The surface covered by this antibody Fv is a largely helical face of the small ribosomal subunit protein bS20 from Actinomycetes, where arginines and lysines lie among nonpolar side chains. Every structure and binding outcome described here is computed, not measured.

Target sequence: MANIKSQKKRVLTNEKRRQRNQAIRSAVRTEIRKFREAVASGDKAAAEAQLRVASRAMDKAVTKGVFHRNNGANKKSKMANAFNKMS

Starting Fv: VH: QVQLQESGAGLVKPSETLSLTCGVAGGSISSYYWSWIRQPPGKGLEWIGEITHTGNTDYNPSLKSRVTISVDTSKSQFSLKLSSVTAADTAVYYCARPGSGGGLSPSPYYWGQGTLVTVSS VL: DIQMTQSPSILSASVGDRVTITCRASQSIDGDLAWYQQKPGKAPTLVIYDADKLQSGVPSRFSGTESGTEFTLTISSLQPDDFATYYCQQSDTNTSTFGQGTKLEIK

Modelled complex:
């Protein structure tokens, strides 16, 4: 069992990590929702721009360990496919 | 206010194709993802898939090989076909659309009343 | 695939009780989390969207929370109209998954 000072530091570090991860998840969800809206509206130019933004947000989240690499790659591929089907 | 209504045959024979149409009234079909969701009697909800007015689709991976969702914008309708049905496909089928609150959520808010489709000889 | 595990499957409670229903995602979700109420013979109705936002027209006794992969629906003081089955749903660009449901019954 770690001493009391070490346990307090660990609790604070874990809470900061939890808050950071939640913020990253929220940012990814927001950008994907914007992409989804652009696709649903049929605005191809907006969807193309937002695909780049949402893909970068996913890449950042994977680098931070919030999402698994394979899940990130699959999501980006699915968004790109949705964009490419717009005509 | 937007209203959704499912229609189609309530009885389908095994191995045949289940076919349903969702009529959209009181609003435009042109801006949303339109969904099909089902619920076997006494069981939980299962998402089937969704479509945009431009024909973009996404399907539940467990159903993808048997499902086709299509849209007819001139009639304000979207449709579901599920091929090679078995008794396991007996369910209440719902069509649905998300709310119009500025794109805050893709979650279905407007639901049809649902229609029971029974797969039986 | 993201699995949504909902607990409990059946919850017995009395009018006036505070109740909490939980959904746990098998991994972090990149989409929306919603809660639905369903009464027998009726279509589901949206209660909470975006994990913690109350749908218009839903009583303020309902609330939602998110912590990591755990999501909760809380009813602060149960009313007779609240006895129903509740489902969570995650939605993303590609797929959507419902929890298996929680039947909230009168004790």
């Amino acid at each position: 069992m770690a001493n009391i000072k070490s346990q307090k530091k660990r609790v604070l570090t874990n809470e900061k990590r939890r808050q950071r991860n939640q913020a990253i998840r929220s940012a990814v969800r927001t950008e994907i929702r914007k992409f989804r809206e652009a696709v649903a509206s049929g605005d191809k130019a907006a969807a193309e721009a937002q695909l780049r933004v949402a893909s970068r947000a996913m890449d950042k989240a994977v680098t931070k360990g919030v999402f698994h690499r394979n899940n990130g790659a699959n999501k980006k591929s699915k968004m790109a496919n949705a964009f490419n089907k717009m005509s | 206010q937007v209203q959704l209504q499912e229609s189609g045959a309530g009885l389908v024979k095994p191995s045949e194709t289940l076919s349903l149409t969702c009529g959209v009234a009181g609003g435009s079909i042109s801006s949303y993802y339109w969904s099909w969701i089902r619920q076997p009697p006494g069981k939980g909800l299962e998402w089937i898939g969704e479509i945009t007015h431009t024909g973009n689709t996404d399907y539940n991976p467990s159903l993808k090989s048997r499902v086709t969702i299509s849209v007819d914008t001139s009639k304000s309708q979207f449709s579901l076909k599920l091929s090679s049905v078995t008794a396991a496909d007996t369910a209440v089928y719902y069509c649905a659309r998300p709310g119009s609150g500025g794109g805050l959520s893709p979650s279905p808010y407007y639901w049809g009343q649902g229609t029971l489709v029974t797969v039986s000889s | 695939d993201i699995q949504m595990t909902q607990s409990p499957s059946i919850l017995s409670a009395s009018v006036g009780d505070r109740v909490t229903i939980t959904c746990r995602a098998s991994q972090s979700i990149d989409g929306d989390l919603a809660w639905y109420q369903q009464k027998p013979g009726k279509a589901p109705t949206l209660v909470i969207y975006d994990a913690d936002k109350l749908q218009s027209g839903v009583p303020s006794r309902f609330s939602g929370t998110e912590s990591g992969t755990e999501f909760t629906l809380t009813i602060s003081s149960l009313q007779p109209d609240d006895f129903a089955t509740y489902y969570c749903q995650q939605s993303d660009t590609n797929t959507s998954t419902f929890g298996q449901g929680t039947k909230l019954e009168i004790k």

Residues are numbered sequentially along each chain, not by an antibody scheme. In the starting model, heavy-chain Y33, E50, T52 and H53 gather around target R36 and A40, while heavy-chain N56 hydrogen-bonds to the backbone of target A82. Light-chain D30 and D92 form salt bridges with target K75, light-chain D50 with target R33, and light-chain E66 with target R29. Each mutant is built on the running best, initially this Fv, and compared with it.

The first mutant combines heavy-chain N56S/G103Y with light-chain T93K, and predicted affinity is far lower. It has no reliable bound pose, so only the old contacts offer clues. Light-chain T93 lies near target I32, R36, K75 and M79, where a lysine could meet charge repulsion. The shorter serine might also lose the hydrogen bond to target A82, and the tyrosine might crowd target R33 and E37.

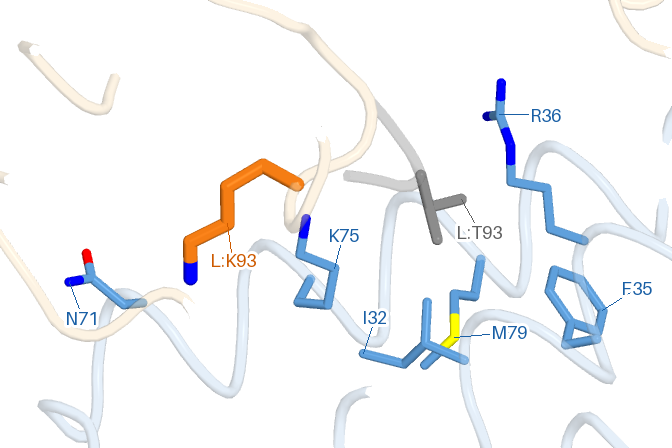
Light-chain T93K is overlaid on the earlier pose near target I32, F35, R36, N71, K75 and M79, with the old side chain gray, the new one orange and target residues blue. Here and below, any dashes link polar atoms that lie close in one sampled model; a bond that most other predictions lack is treated as absent in the text.

Heavy-chain S31F/G103E/P106W is predicted to be strongly deleterious. The original residues only graze the target: S31 at target A40 and S41, G103 at target R33 and E37, and P106 at target R33 and R36. All three replacements are larger, so crowding is plausible, but the complex is too uncertain to show which matters.

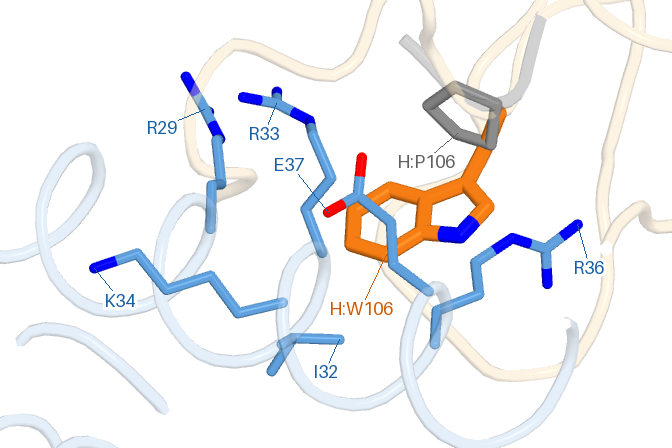
Heavy-chain P106W is placed on the earlier pose beside target R29, I32, R33, K34, R36 and E37.

With light-chain I29K/D30Y/T93W, predicted affinity is about unchanged. In CDR-L3, W93 lies against target F35, R36, K75, K78 and A82, and its backbone hydrogen-bonds to R36. In CDR-L1, position 29 loses its backbone hydrogen bond to target R29, and Y30 packs against target R29, F67 and K75 without the aspartate's salt bridge to K75. Gains in one loop may offset losses in the other, and the mutant is not kept.

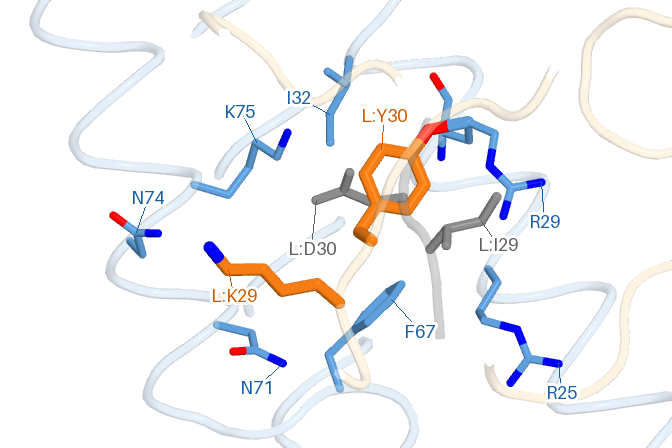
Light-chain I29K/D30Y is shown with target R25, R29, I32, F67, N71, N74 and K75.

Heavy-chain G102E is predicted to be neutral. Neither glycine nor glutamate makes a lasting target contact from this CDR-H3 position. Elsewhere, light-chain E66 gains a salt bridge to target R25 and light-chain T93 a hydrogen bond to target K75, without evident benefit. The starting Fv remains the running best.

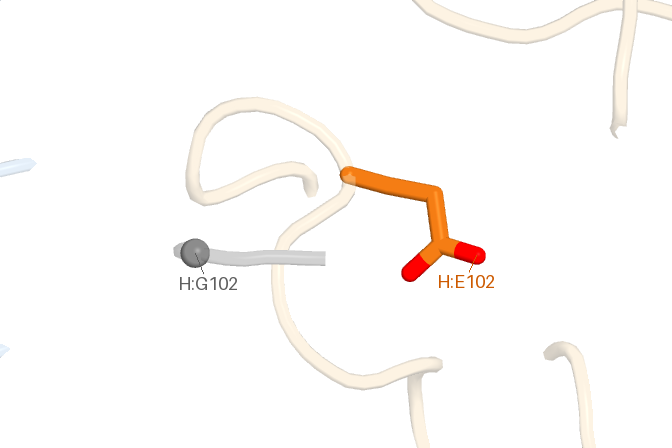
Heavy-chain G102E is shown with the old binder overlaid on the new pose and no target residue close enough to draw.

Heavy-chain S31N/S105D together with light-chain G31K is expected to hurt badly. Beforehand, heavy-chain S31 brushes target A40 and S41, heavy-chain S105 brushes target R33, and the backbone of light-chain G31 hydrogen-bonds to target R29. A lysine beside that arginine could be unfavorable, but the mutant cannot be placed with confidence and the cause stays open.

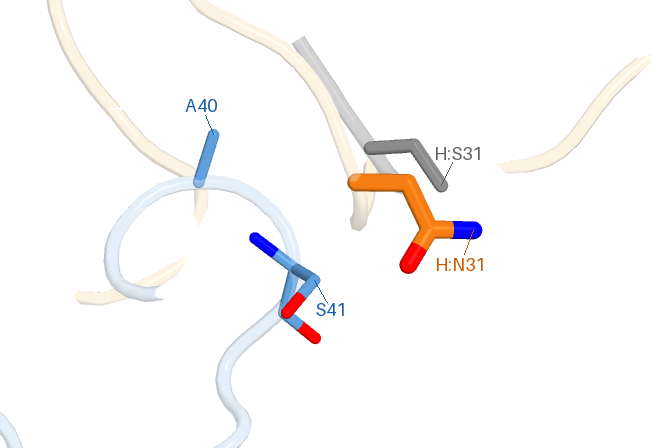
Heavy-chain S31N is shown beside target A40 and S41.

With heavy-chain Y33W, the modelled interface improves. Tyrosine at this CDR-H1 position rests on target R36 and A40. Tryptophan keeps both contacts, extends to target V39 and hydrogen-bonds to the backbone of R36. The indole probably suits this stretch of helix because it combines a broad nonpolar face with an NH donor. Heavy-chain D58 also gains a salt bridge to target R36 and light-chain T93 settles against target K78, although light-chain G31 loses its hydrogen bond to target R29. This mutant becomes the running best.

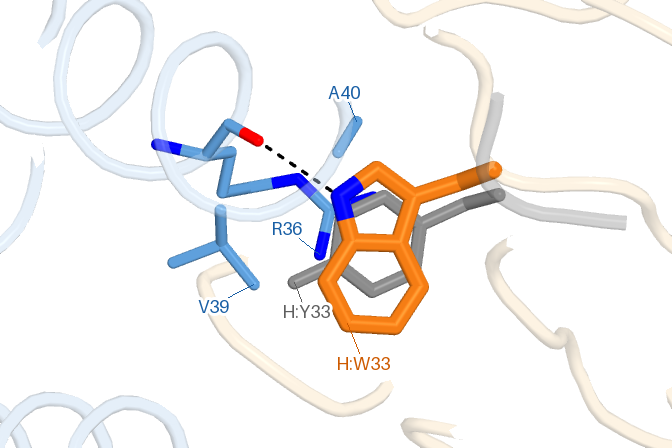
Heavy-chain Y33W is shown with target R36, V39 and A40.

Heavy-chain H53I lowers predicted affinity. The CDR-H2 histidine hydrogen-bonds to the backbone of target A40 and leans on target S41, whereas isoleucine only skims A40. Backbone carbonyls near the end of a helix often lack partners, and an aliphatic side chain cannot supply one, which likely explains the loss. A new salt bridge between light-chain E66 and target R25 does not compensate, and the histidine stays.

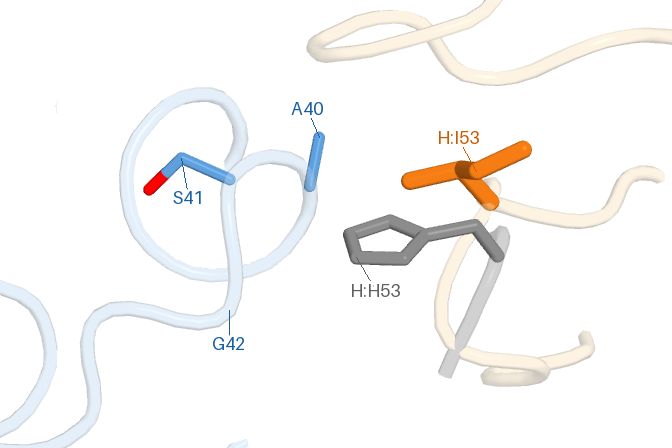
Heavy-chain H53I is shown next to target A40, S41 and G42.

Pairing heavy-chain W33Y with light-chain T95Y makes the modelled interface deteriorate sharply. The return to tyrosine gives up the contact with target V39 and the hydrogen bond to the target R36 backbone. The heavy-chain D58 salt bridge and the packing of light-chain T93 on target K78 go too. This supports the value of tryptophan, though light-chain position 95, which has no persistent target contact in either form, may add an indirect cost.

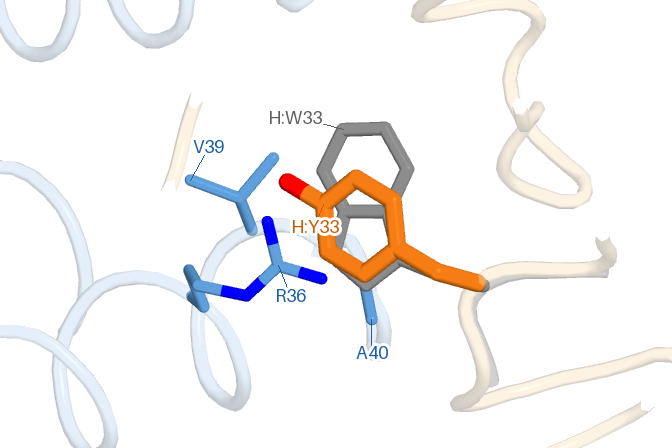
Heavy-chain W33Y is shown with target R36, V39 and A40.

Heavy-chain S31G with light-chain T93I is predicted to be beneficial. Where serine was only marginally in contact, glycine forms a backbone-to-backbone hydrogen bond with target A40, perhaps because it lets the loop approach more closely. Isoleucine retains the threonine's backbone hydrogen bond to target R36 and its packing on target K78 and M79, and adds target I32 and K75. A nonpolar side chain seems well matched to these hydrophobic residues and lysine stems. Heavy-chain N56 loses its hydrogen bond to target A82. Both substitutions are carried forward, and their shares of the gain cannot be separated.

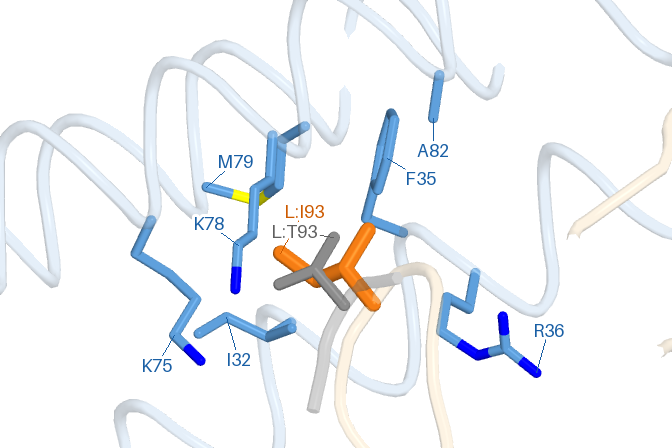
Light-chain T93I is shown among target I32, F35, R36, K75, K78, M79 and A82.

For heavy-chain N56F with light-chain N94D, predicted affinity decreases greatly. In the running best, heavy-chain N56 sits loosely by target V39, A82, K85 and M86, and light-chain N94 rests on target K78. A phenyl ring may be too large for the first site, but without a dependable pose this mutant alone cannot assign the loss to either substitution.

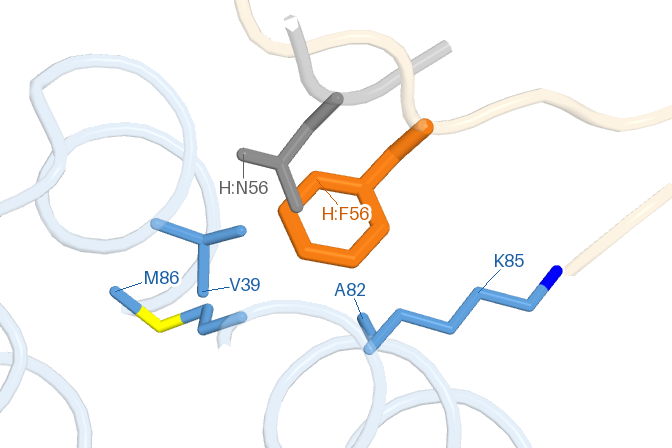
Heavy-chain N56F is shown with target V39, A82, K85 and M86.

On its own, heavy-chain N56W gives a much lower predicted affinity. Of the target residues around the asparagine, tryptophan packs only against K85. Heavy-chain G31 loses its hydrogen bond to target A40, and heavy-chain D58 its salt bridge to target R36. New contacts from heavy-chain L104 to target R33 and from light-chain I93 to target R36 do not make up for this. The bulky ring appears to shift the neighboring heavy-chain loops on the target.

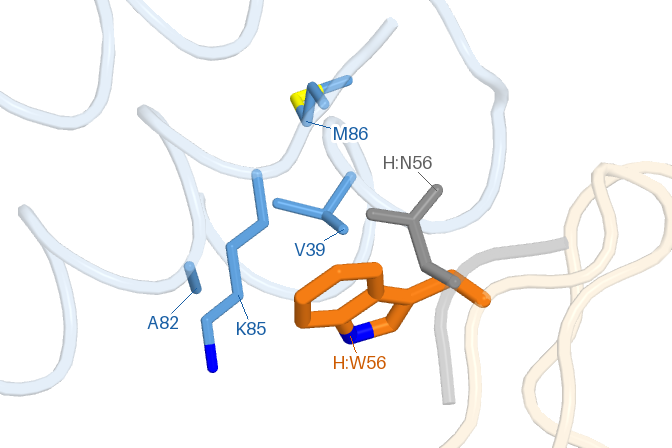
Heavy-chain N56W is shown beside target V39, A82, K85 and M86.

Heavy-chain T52V/T57S with light-chain I93N is expected to hurt. Heavy-chain V52 meets target A40 as threonine did, and the backbone of heavy-chain S57 gains a hydrogen bond to target K85. Light-chain N93 adds one to the backbone of target K78 but no longer packs on target I32 or K75. Heavy-chain N56 gains contacts with target A82 and K85, while heavy-chain W33 leaves target A40 and the heavy-chain D58 salt bridge breaks. The extra hydrogen bonds apparently do not repay these losses, and the running best stands.

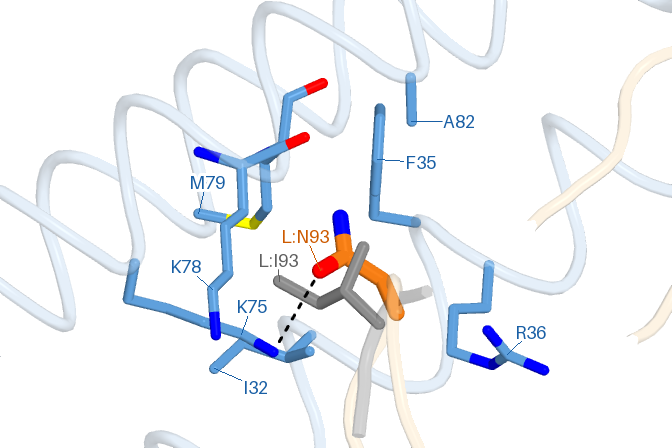
Light-chain I93N is shown among target I32, F35, R36, K75, K78, M79 and A82.

When heavy-chain N56V/G103K is combined with light-chain N94D, predicted affinity increases. Valine packs against target V39, K85 and M86, which asparagine only grazed, and the aspartate keeps the contact with target K78 while adding a salt bridge to it. Heavy-chain K103 finds no steady partner. Heavy-chain W33 loses its contact with target A40, and light-chain E66 its bonds to target Q22 and R29. No substitution is isolated, but the presence of N94D here suggests that phenylalanine was the problem in the earlier pair. All three enter the running best.

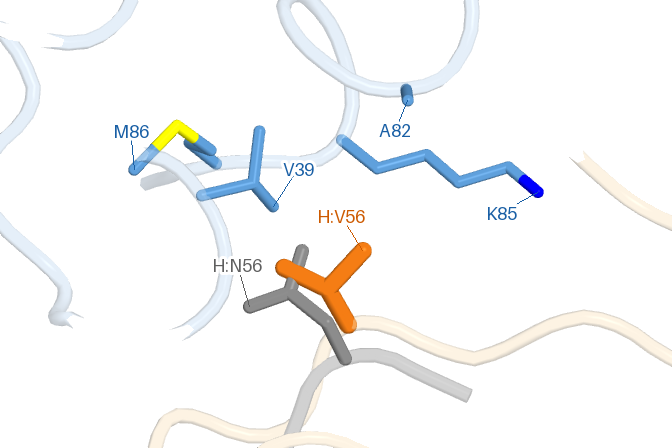
Heavy-chain N56V is shown with target V39, A82, K85 and M86.

Heavy-chain S30I/G31L is predicted to be deleterious. Position 30 has no stable target contact before or after. Leucine at 31 packs on target S41 but forfeits the backbone hydrogen bond to target A40, consistent with a side chain holding the loop away. Heavy-chain W33 regains target A40 and light-chain E66 its salt bridge to target R29, yet these do not offset the change.

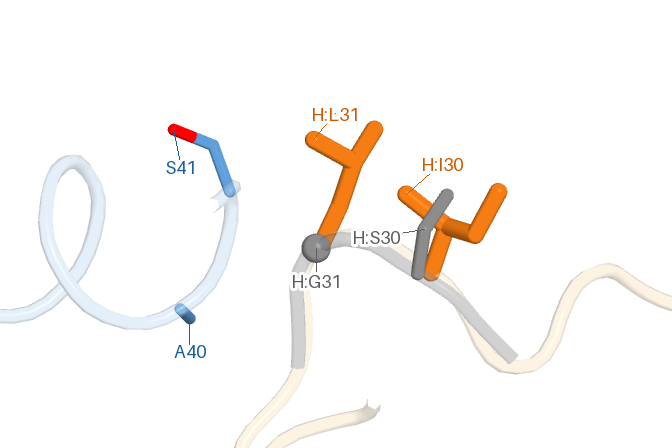
Heavy-chain S30I/G31L is shown near target A40 and S41.

With heavy-chain W33M/T52F, the modelled interface deteriorates severely, and no trustworthy pose emerges. Methionine lacks the ring and NH donor that tryptophan presents to target R36 and V39, and phenylalanine may not fit where threonine meets target A40. Either or both could be responsible, and neither is kept.

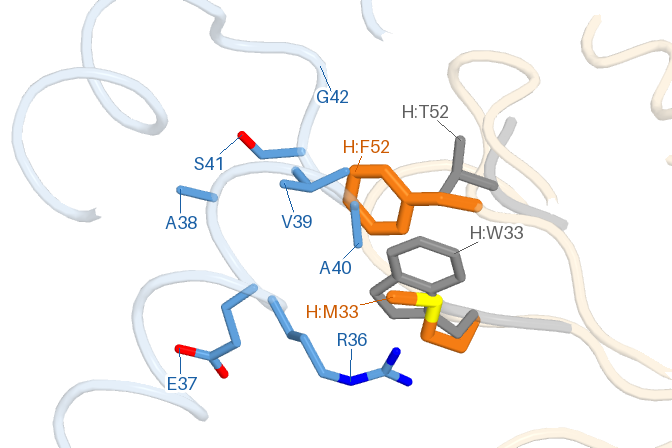
Heavy-chain W33M/T52F is overlaid on the earlier pose with target R36, E37, A38, V39, A40, S41 and G42.

The best design overall carries heavy-chain S31G/Y33W/N56V/G103K and light-chain T93I/N94D. Its interface is modelled with confidence, and its predicted affinity is far higher than that of the starting Fv.

Final Fv: VH: QVQLQESGAGLVKPSETLSLTCGVAGGSISGYWWSWIRQPPGKGLEWIGEITHTGVTDYNPSLKSRVTISVDTSKSQFSLKLSSVTAADTAVYYCARPGSGGKLSPSPYYWGQGTLVTVSS VL: DIQMTQSPSILSASVGDRVTITCRASQSIDGDLAWYQQKPGKAPTLVIYDADKLQSGVPSRFSGTESGTEFTLTISSLQPDDFATYYCQQSDIDTSTFGQGTKLEIK

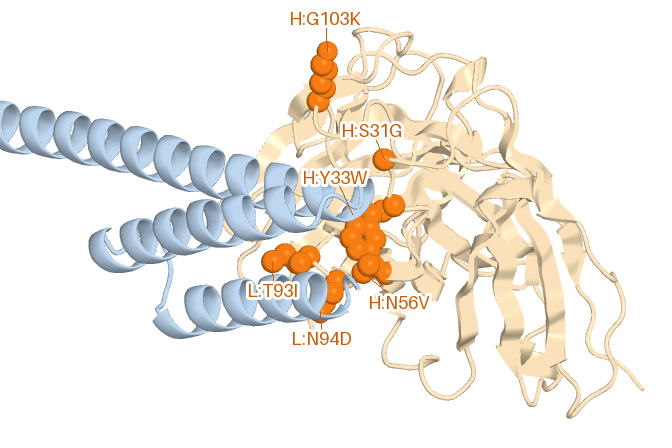
The whole final complex is shown with the target pale blue, the binder pale orange and the side chains that differ from the start as orange spheres.

Against this target, the predictions favor a heavy chain that fits closely around target R36 to S41 and hydrogen-bonds to its backbone. The clearest evidence, from single substitutions, supports tryptophan at heavy-chain 33 and a hydrogen-bonding side chain such as histidine at heavy-chain 53. Combined substitutions point to glycine at heavy-chain 31, a compact valine at heavy-chain 56 against target V39, K85 and M86, and isoleucine at light-chain 93 against target I32, K75, K78 and M79.

Around this packing, the best model answers the target's positive charges with acidic residues: heavy-chain E50 for target R36, heavy-chain D58 for target K85, light-chain D32 and D50 for target R33, light-chain D92 for target K75 and K78, and light-chain D94 for target K78. The predictions disfavor large aromatics at heavy-chain 56 and the tested replacements of heavy-chain W33 and H53. Less certainly, because these changes come only in combination, they argue against added bulk at heavy-chain 31 or 52 and against lysine or asparagine at light-chain 93.